The target is a thioesterase from Actinomycetes, a member of a broad class of enzymes that cleave thioester bonds; the chain modeled here may be one domain of a longer protein. Its sequence is: MATPTTHDTGTAPAPAESGAPGAVHRVRIPLRISDFVGSHVNNVRFQEFSQDARMMFFREKFDVPGSRVPIALARWMEIDFRRTIAMGVPEVWVDVQTLRVGRTSYTMRTSIGSESTGPEPCAVVDTVMVVTAADEATTLEITPEERAALLGHREEAG

The binder is a minibinder of 64 residues, which began as: RLGRLHVTITFSRDDDDDDDDDDDDAFTARVRVRSDGGDVVLEVPAEVVPHVVDTYALPFLRRQ

Co-folded model of the target and the binder:
Amino acid sequence: MATPTTHDTGTAPAPAESGAPGAVHRVRIPLRISDFVGSHVNNVRFQEFSQDARMMFFREKFDVPGSRVPIALARWMEIDFRRTIAMGVPEVWVDVQTLRVGRTSYTMRTSIGSESTGPEPCAVVDTVMVVTAADEATTLEITPEERAALLGHREEAG
Amino acid sequence: RLGRLHVTITFSRDDDDDDDDDDDDAFTARVRVRSDGGDVVLEVPAEVVPHVVDTYALPFLRRQ
Repeated sequence: MATPTTHDTGTAPAPAESGAPGAVHRVRIPLRISDFVGSHVNNVRFQEFSQDARMMFFREKFDVPGSRVPIALARWMEIDFRRTIAMGVPEVWVDVQTLRVGRTSYTMRTSIGSESTGPEPCAVVDTVMVVTAADEATTLEITPEERAALLGHREEAG
Repeated sequence: RLGRLHVTITFSRDDDDDDDDDDDDAFTARVRVRSDGGDVVLEVPAEVVPHVVDTYALPFLRRQ
């Protein structure tokens, strides 16, 4: 069992040493009739939009030869509800951004909104994902290729 | 502004019971709902988390 090792064996704050977050990637998800409750989007759906957007992000970033979408489970999630999305909105946008990549986990922010509600998100969901083997119990280390894909760096093989 | 609703969810596997089947399909979630008036923590099966979050979010949004 490998023990994590840091170079700063001291007290340095983790955010200052993480480097920059990845680029923001916007996806769009069409709304269905079932996404509405009364006059607004069902707030339960924000969690599903976050998951769908993460999956769409992964399909775009890991769809290269020799690359595999890592199996990951949500370990922790934080949701900041700000406002509702009204009836009649045809789709939501979701901005997907990797905030940090650790040894076996990464944190993604999905910010959900719509064109009709302006540029500010209606909800922000931060999710910590842990990479696992297929048994969903054994934690695996994030490879350099996975780290690059999560942060928006991609190498194109000729 | 002041009625900020903030939800934190931690997912974990329950392996405290020897009777579990090793199919690892039993995930629980600790859901923490924080608002101006309180701090509530629940442990529920992971699949019901959206319902639990909606239950607490709806009253908050109606007070807007």

The site on the target centers on a strand running from L73 to F81. This stretch is mixed in character: L73, A74, W76, M77, I79 and F81 are nonpolar, R75 is basic, and E78 and D80 are acidic. Beside it lie the basic loop residues R82 and R83, a helix presenting N43, V44 and Q47, the loop from V37 to N42, and a short segment from D135 to A137. A binder here must satisfy greasy and charged surface at once.

The poses and the changes in binding described below were all computed from models, and none has been tested at the bench. For the starting design, the modeling gave no placement on the target that could be trusted, so its contacts were unknown. What could be described was the chemistry of each edit and its place in the binder: a first strand near the N-terminus, a second strand after a long run of aspartates, and a helix near the C-terminus.

The first design carried F11Q, in the first strand, which exchanged a large aromatic side chain for a polar, uncharged one. What F11 touched was not known. After F11Q, the binder was predicted to hold the target more loosely. Q11 could not be placed reliably either, so the reason stayed tentative: a loss of nonpolar surface may have cost the binder a greasy contact. The starting design remained the parent.

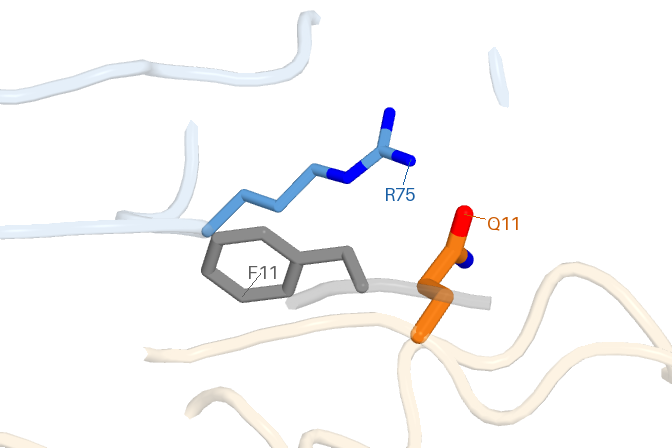
The edit F11Q in close-up, with the old side chain in gray, the new one in orange and the target's R75 in blue; the old binder is laid onto the new pose. The close-ups each come from a single predicted structure, whose polar contacts are dashed; only those that persist from model to model count as bonds in the text.

The next design paired H6Y in the first strand with F27L in the second. H6Y brought in a larger aromatic ring with a hydroxyl, while F27L removed a ring and kept a nonpolar side chain. Neither old residue had a dependable contact to report. The pair was expected to weaken binding. The new pose was equally uncertain, and nothing in it showed which edit was responsible. Neither was kept.

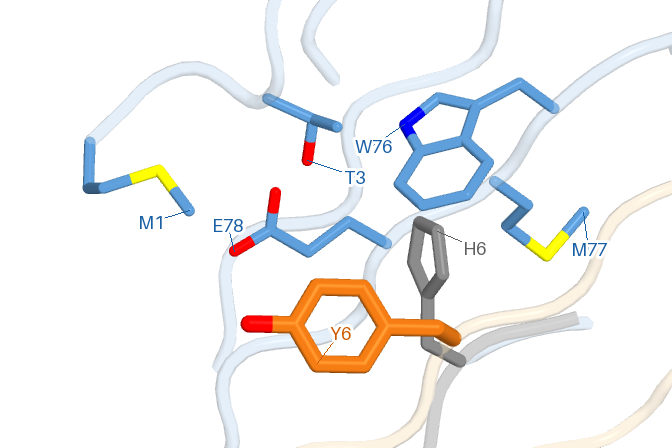
The edit H6Y in close-up, with the target's M1, T3, W76, M77 and E78; the old binder is laid onto the new pose.

I9V was a smaller step, trimming one carbon from a branched nonpolar side chain in the first strand. The partners of I9 were still unknown. Against the parent, I9V likely lost on binding. V9 had no trustworthy contacts, but the smaller side chain offers less nonpolar surface, which may have mattered. I9 stayed.

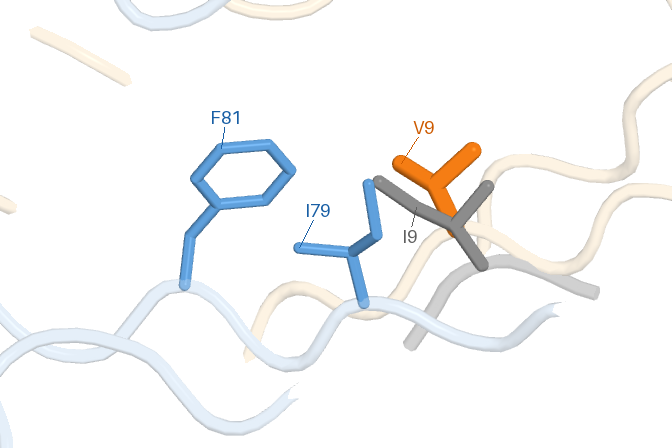
The edit I9V in close-up, with the target's I79 and F81; the old binder is laid onto the new pose.

F11L returned to position 11, this time keeping the side chain nonpolar but removing its aromatic ring. The contacts of F11 in the parent were no clearer than before. With F11L, the predicted hold of the binder on the target loosened. L11 could not be placed with assurance. Since leucine is itself greasy, the result hinted that nonpolar character alone was not enough here, and that the aromatic ring contributed. F11 was retained.

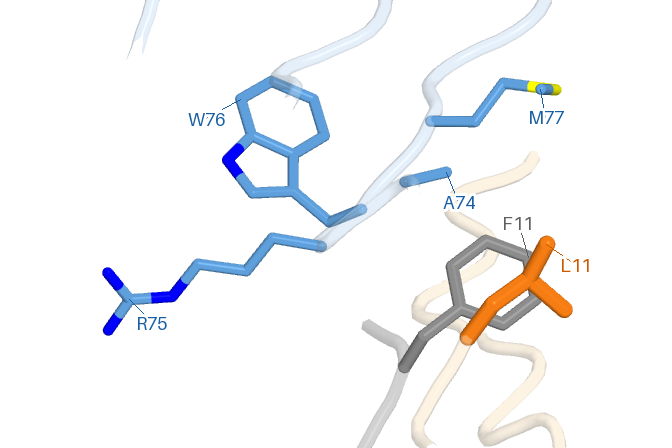
The edit F11L in close-up, with the target's A74, R75, W76 and M77.

Another design joined T8W in the first strand to L61M in the helix. T8W replaced a small polar side chain with a bulky aromatic one; L61M exchanged a branched nonpolar side chain for a flexible, unbranched one. The old contacts at both places were undetermined. Relative to the parent, the pair was predicted to disfavor complex formation with the target. No reliable new contacts emerged, and the two effects could not be separated. Both edits were dropped.

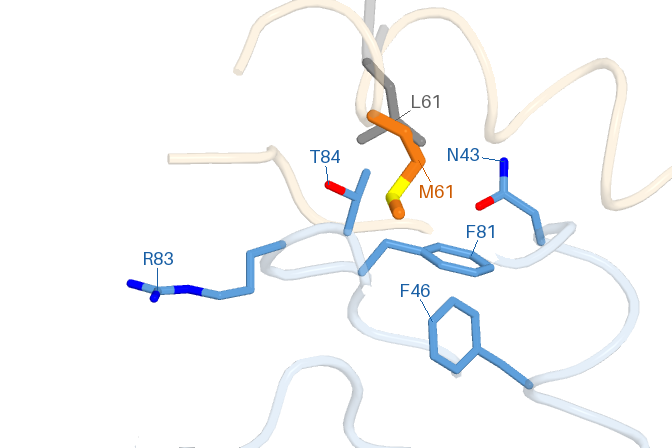
The edit L61M in close-up, with the target's N43, F46, F81, R83 and T84.

R13K, at the end of the first strand, kept a positive charge while changing the group that carried it. R13 had no established partner in the parent. Now, when it came to R13K, binding to the target was predicted to stay about where it was. The pose remained unsettled, but the preserved charge offers a simple possible reason for the small effect. With no gain to carry forward, R13 stayed.

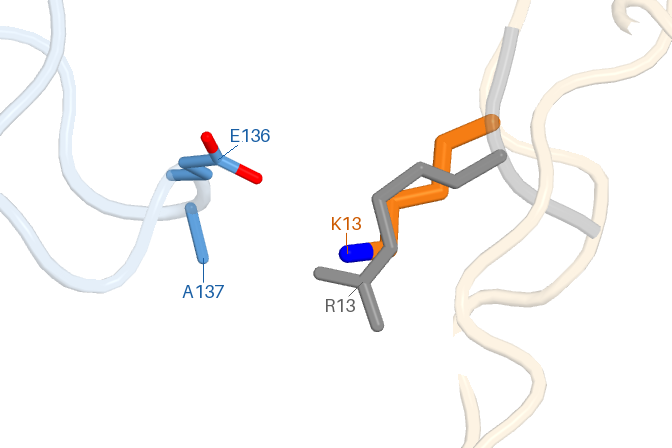
The edit R13K in close-up, with the target's E136 and A137.

I9V then came back in company with V49F, which placed a large aromatic side chain in the helix. The parent still offered no dependable contacts for I9 or V49. After this pair of edits, the binder was expected to bind less tightly. V9 and F49 could not be located securely. I9V had also been unfavorable alone, so the result gave no sign that V49F could compensate for it, but V49F itself was never isolated. The parent did not change.

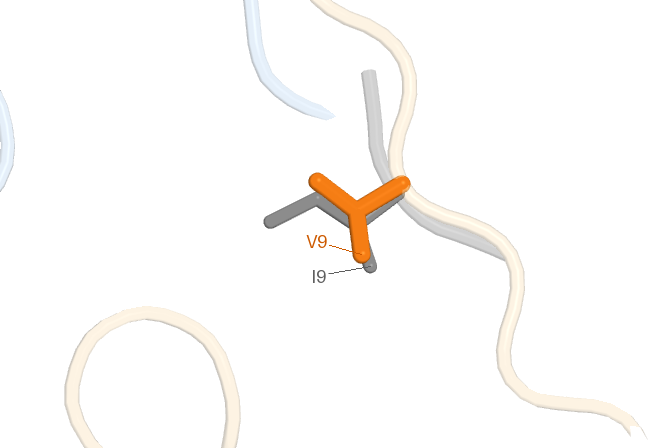
The edit I9V in close-up, with the old binder laid onto the new pose; no target residue is near enough to be drawn.

A further design combined R4L, in the loop before the first strand, with I9L. The first removed a positive charge in favor of a nonpolar side chain; the second kept the same number of carbons but moved the branch point. The roles of R4 and I9 at the interface were not yet known. R4L and I9L together were expected to weaken binding. The new pose settled nothing, and either the lost charge or the altered shape could have contributed. Both edits were discarded.

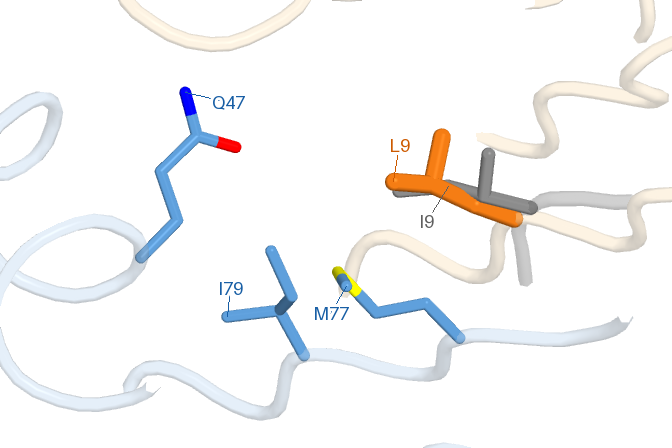
The edit I9L in close-up, with the target's Q47, M77 and I79.

T10E, in the first strand, replaced a short, neutral polar side chain with a longer, negatively charged one. T10 had no reliable contact in the parent. Against the parent, T10E likely won on binding. The binder could now be placed with assurance, and E10 lay against the target's W76. Its greater reach may have helped, although this one contact does not fully explain the gain. T10E was carried forward, and the design bearing it became the parent.

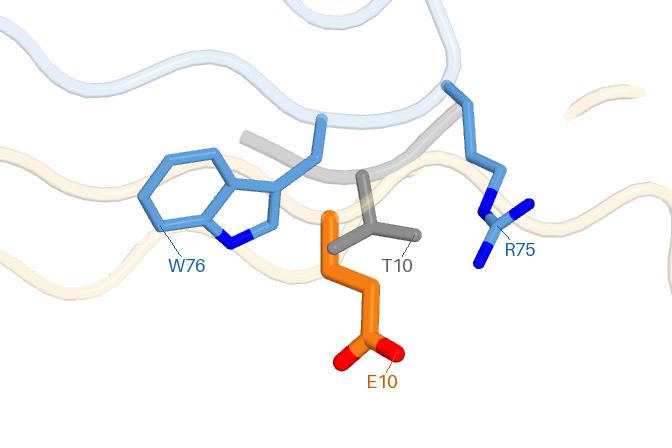
The edit T10E in close-up, with the target's R75 and W76.

With contacts now visible, F11Q was tried again, together with V53L in the helix. In the parent, F11 lay against A74, R75 and M77 and paired with R75 through backbone hydrogen bonding, while V53 touched F81. With F11Q and V53L, the predicted hold of the binder on the target loosened, and the dependable pose was lost. Replacing an aromatic side chain with a polar one probably suited the nonpolar part of this patch poorly, as F11Q alone had suggested, but a contribution from V53L could not be excluded. The parent kept F11 and V53.

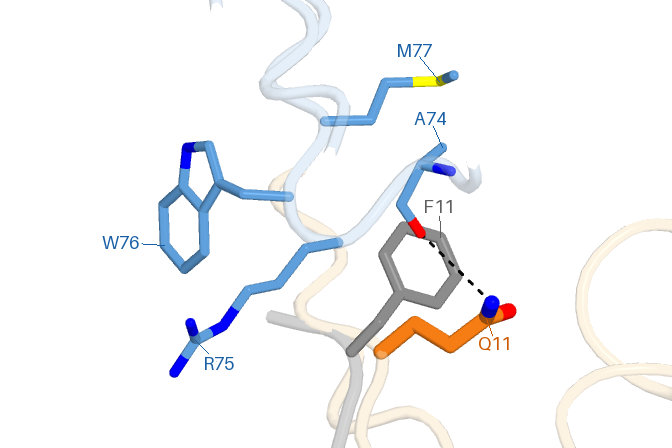
The edit F11Q in close-up, with the target's A74, R75, W76 and M77.

The next design carried I9Y and L58E. I9 rested on M77 and paired with it backbone to backbone; L58, in the helix, made only slight contact with H40 and N43. Relative to the parent, this pair was predicted to disfavor complex formation strongly. No trustworthy pose remained. I9Y added bulk and a hydroxyl where a compact nonpolar residue had met M77, and L58E introduced a charge in place of a greasy side chain; either could have done the harm. Neither was retained.

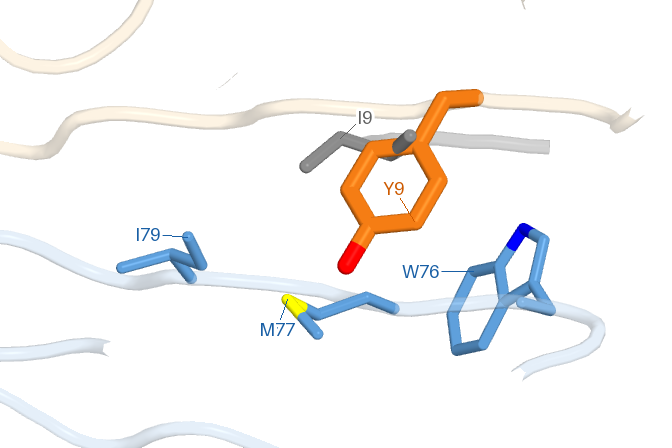
The edit I9Y in close-up, with the target's W76, M77 and I79; the variant is laid onto the earlier design's pose.

V7I and F11W were then introduced together in the first strand. V7 paired with I79 through the backbone and touched F81, while F11 held its contacts with A74, R75 and M77. Now, when it came to V7I with F11W, binding to the target was predicted to get better. I7 kept the contacts of V7. W11 kept those of F11 and also reached W76, and F60 in the helix now met F81. The larger aromatic surface of W11 is a plausible reason, though V7I may have shared in the gain. Both edits entered the new parent.

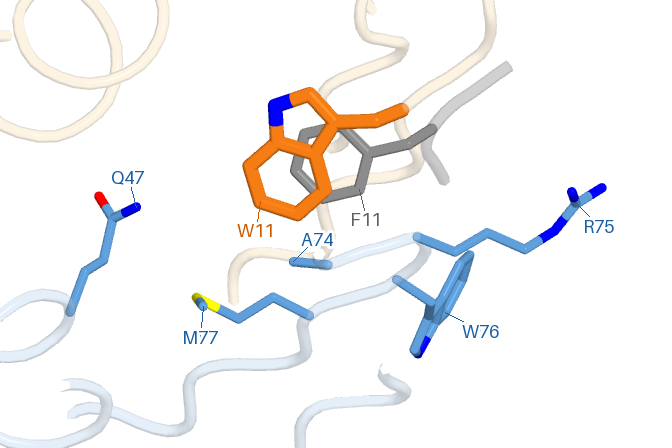
The edit F11W in close-up, with the target's Q47, A74, R75, W76 and M77.

D54F put an aromatic side chain in the helix where a negatively charged one had rested against V44. After D54F, the modeled binder likely had a looser grip on the target. F54 still touched V44 and added E48, but the whole binder shifted. L2 and G3 now paired with F81, while L5 lost its pairing with F81, I7 its pairing with I79, and H6 its contact with D80. The extra nonpolar surface apparently did not repay that rearrangement. D54 was kept.

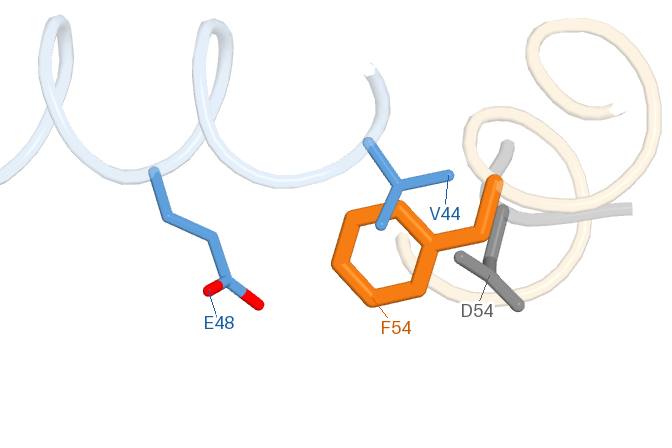
The edit D54F in close-up, with the target's V44 and E48; the old binder is laid onto the new pose.

Three edits came next: R4N, H6N and F60W. In the parent, R4 formed a salt bridge with D80, H6 hydrogen-bonded to E78 and also touched D80, and F60 lay on F81. The trio was expected to improve binding. N4 exchanged the salt bridge for a hydrogen bond to D80 and touched R82; N6 kept its hydrogen bond to E78; W60 covered R82 as well as F81. The wider aromatic surface of W60 may have helped, but the three contributions could not be told apart. All were carried forward.

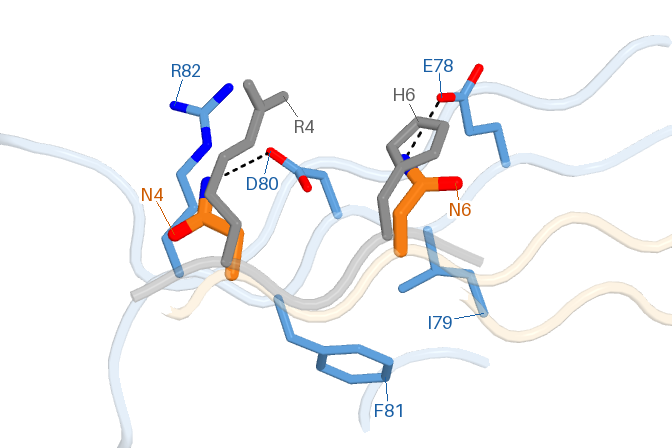
The edits H6N and R4N in close-up, with the target's E78, I79, D80, F81 and R82.

A57G removed a methyl group from the helix, where A57 had touched N43. Against the parent, A57G likely won on binding. The backbone of G57 now hydrogen-bonded to N43, V53 also met N43, and N6 gained a hydrogen bond to D80. The smaller residue may have allowed a closer approach to N43. A57G joined the parent.

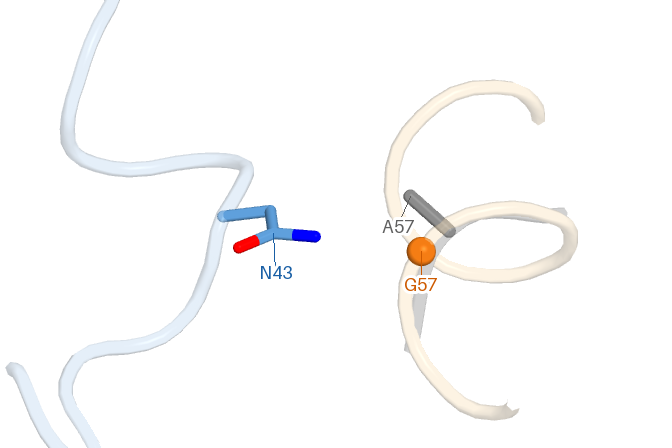
The edit A57G in close-up, with the target's N43.

N4R was then combined with F27W in the second strand. N4 hydrogen-bonded to D80 and touched R82, and F27 lay on L73. With these two edits, the predicted hold of the binder on the target loosened greatly, and the pose was no longer dependable. R4 restored a positive charge close to the target's basic R82, a possible source of repulsion, while F27W enlarged the ring beside L73; the contacts did not reveal which mattered more. N4 and F27 stayed.

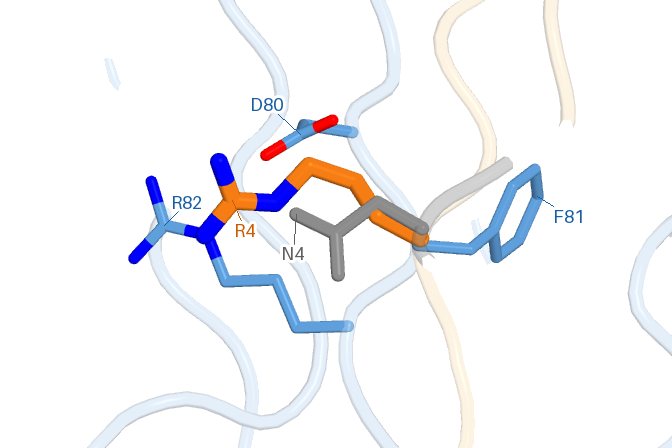
The edit N4R in close-up, with the target's D80, F81 and R82; the variant is laid onto the earlier design's pose.

V53I and L61I both altered nonpolar side chains in the helix. V53 touched N43 and V44, and L61 touched H40 and T84. Relative to the parent, the pair was predicted to favor complex formation with the target. I53 reached Q47 in addition to its former partners, while I61 gave up T84 for N43 and kept H40. The backbone hydrogen bond from G57 to N43 disappeared, so that bond was evidently not essential to the predicted gain. The added nonpolar surface of I53 may have helped, but L61I was not tested apart from it. Both edits were accepted.

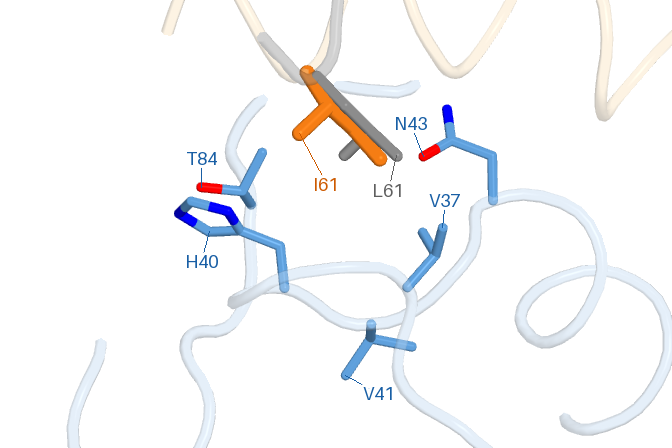
The edit L61I in close-up, with the target's V37, H40, V41, N43 and T84.

That last design was the best overall, predicted to bind far better than the starting one. It carried R4N, H6N, V7I, T10E, F11W, V53I, A57G, F60W and L61I, and its sequence reads: RLGNLNITIEWSRDDDDDDDDDDDDAFTARVRVRSDGGDVVLEVPAEVVPHVIDTYGLPWIRRQ

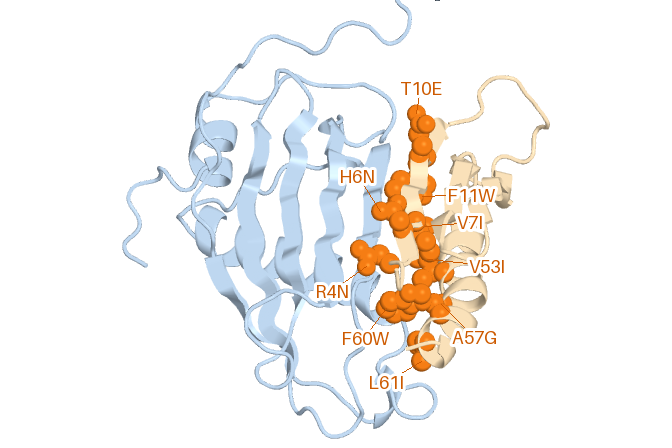
The whole final complex, with the target in pale blue, the binder in pale orange and the side chains that differ from the start shown as orange spheres.

What this target wanted from a binder, as far as the predictions go, was first a strand laid along its own. L5, I7, I9 and W11 paired through their backbones with F81, I79, M77 and R75. Position 11 favored a large aromatic side chain: glutamine and leucine each lost alone, and tryptophan came with a gain, though alongside V7I. Position 9 favored isoleucine. Valine lost by itself, and leucine and tyrosine lost in company with other edits.

Near the acidic E78 and D80, the predictions favored asparagine at positions 4 and 6, where both hydrogen-bonded to the target. They did not favor simply adding positive charge, since arginine at position 4 was part of a design that fared far worse, though F27W came with it. Glutamate at position 10, beside W76, was the clearest single gain in the strand.

On the helix, the predictions favored isoleucine at 53 and 61, facing N43 and its neighbors, glycine at 57, and tryptophan at 60 over F81 and the basic loop. Of these, only the glycine was tested alone. D54 was better left as it was, because phenylalanine there came with a shifted pose. Phenylalanine at 27, against L73, also seemed worth keeping, although its replacements were tried only in pairs.

The broad advice the predictions favor is to preserve the strand pairing, place aromatic surface at 11 and probably 60, use compact polar groups near the acidic residues, and avoid polar replacements at 11 or added bulk that might disturb the pose.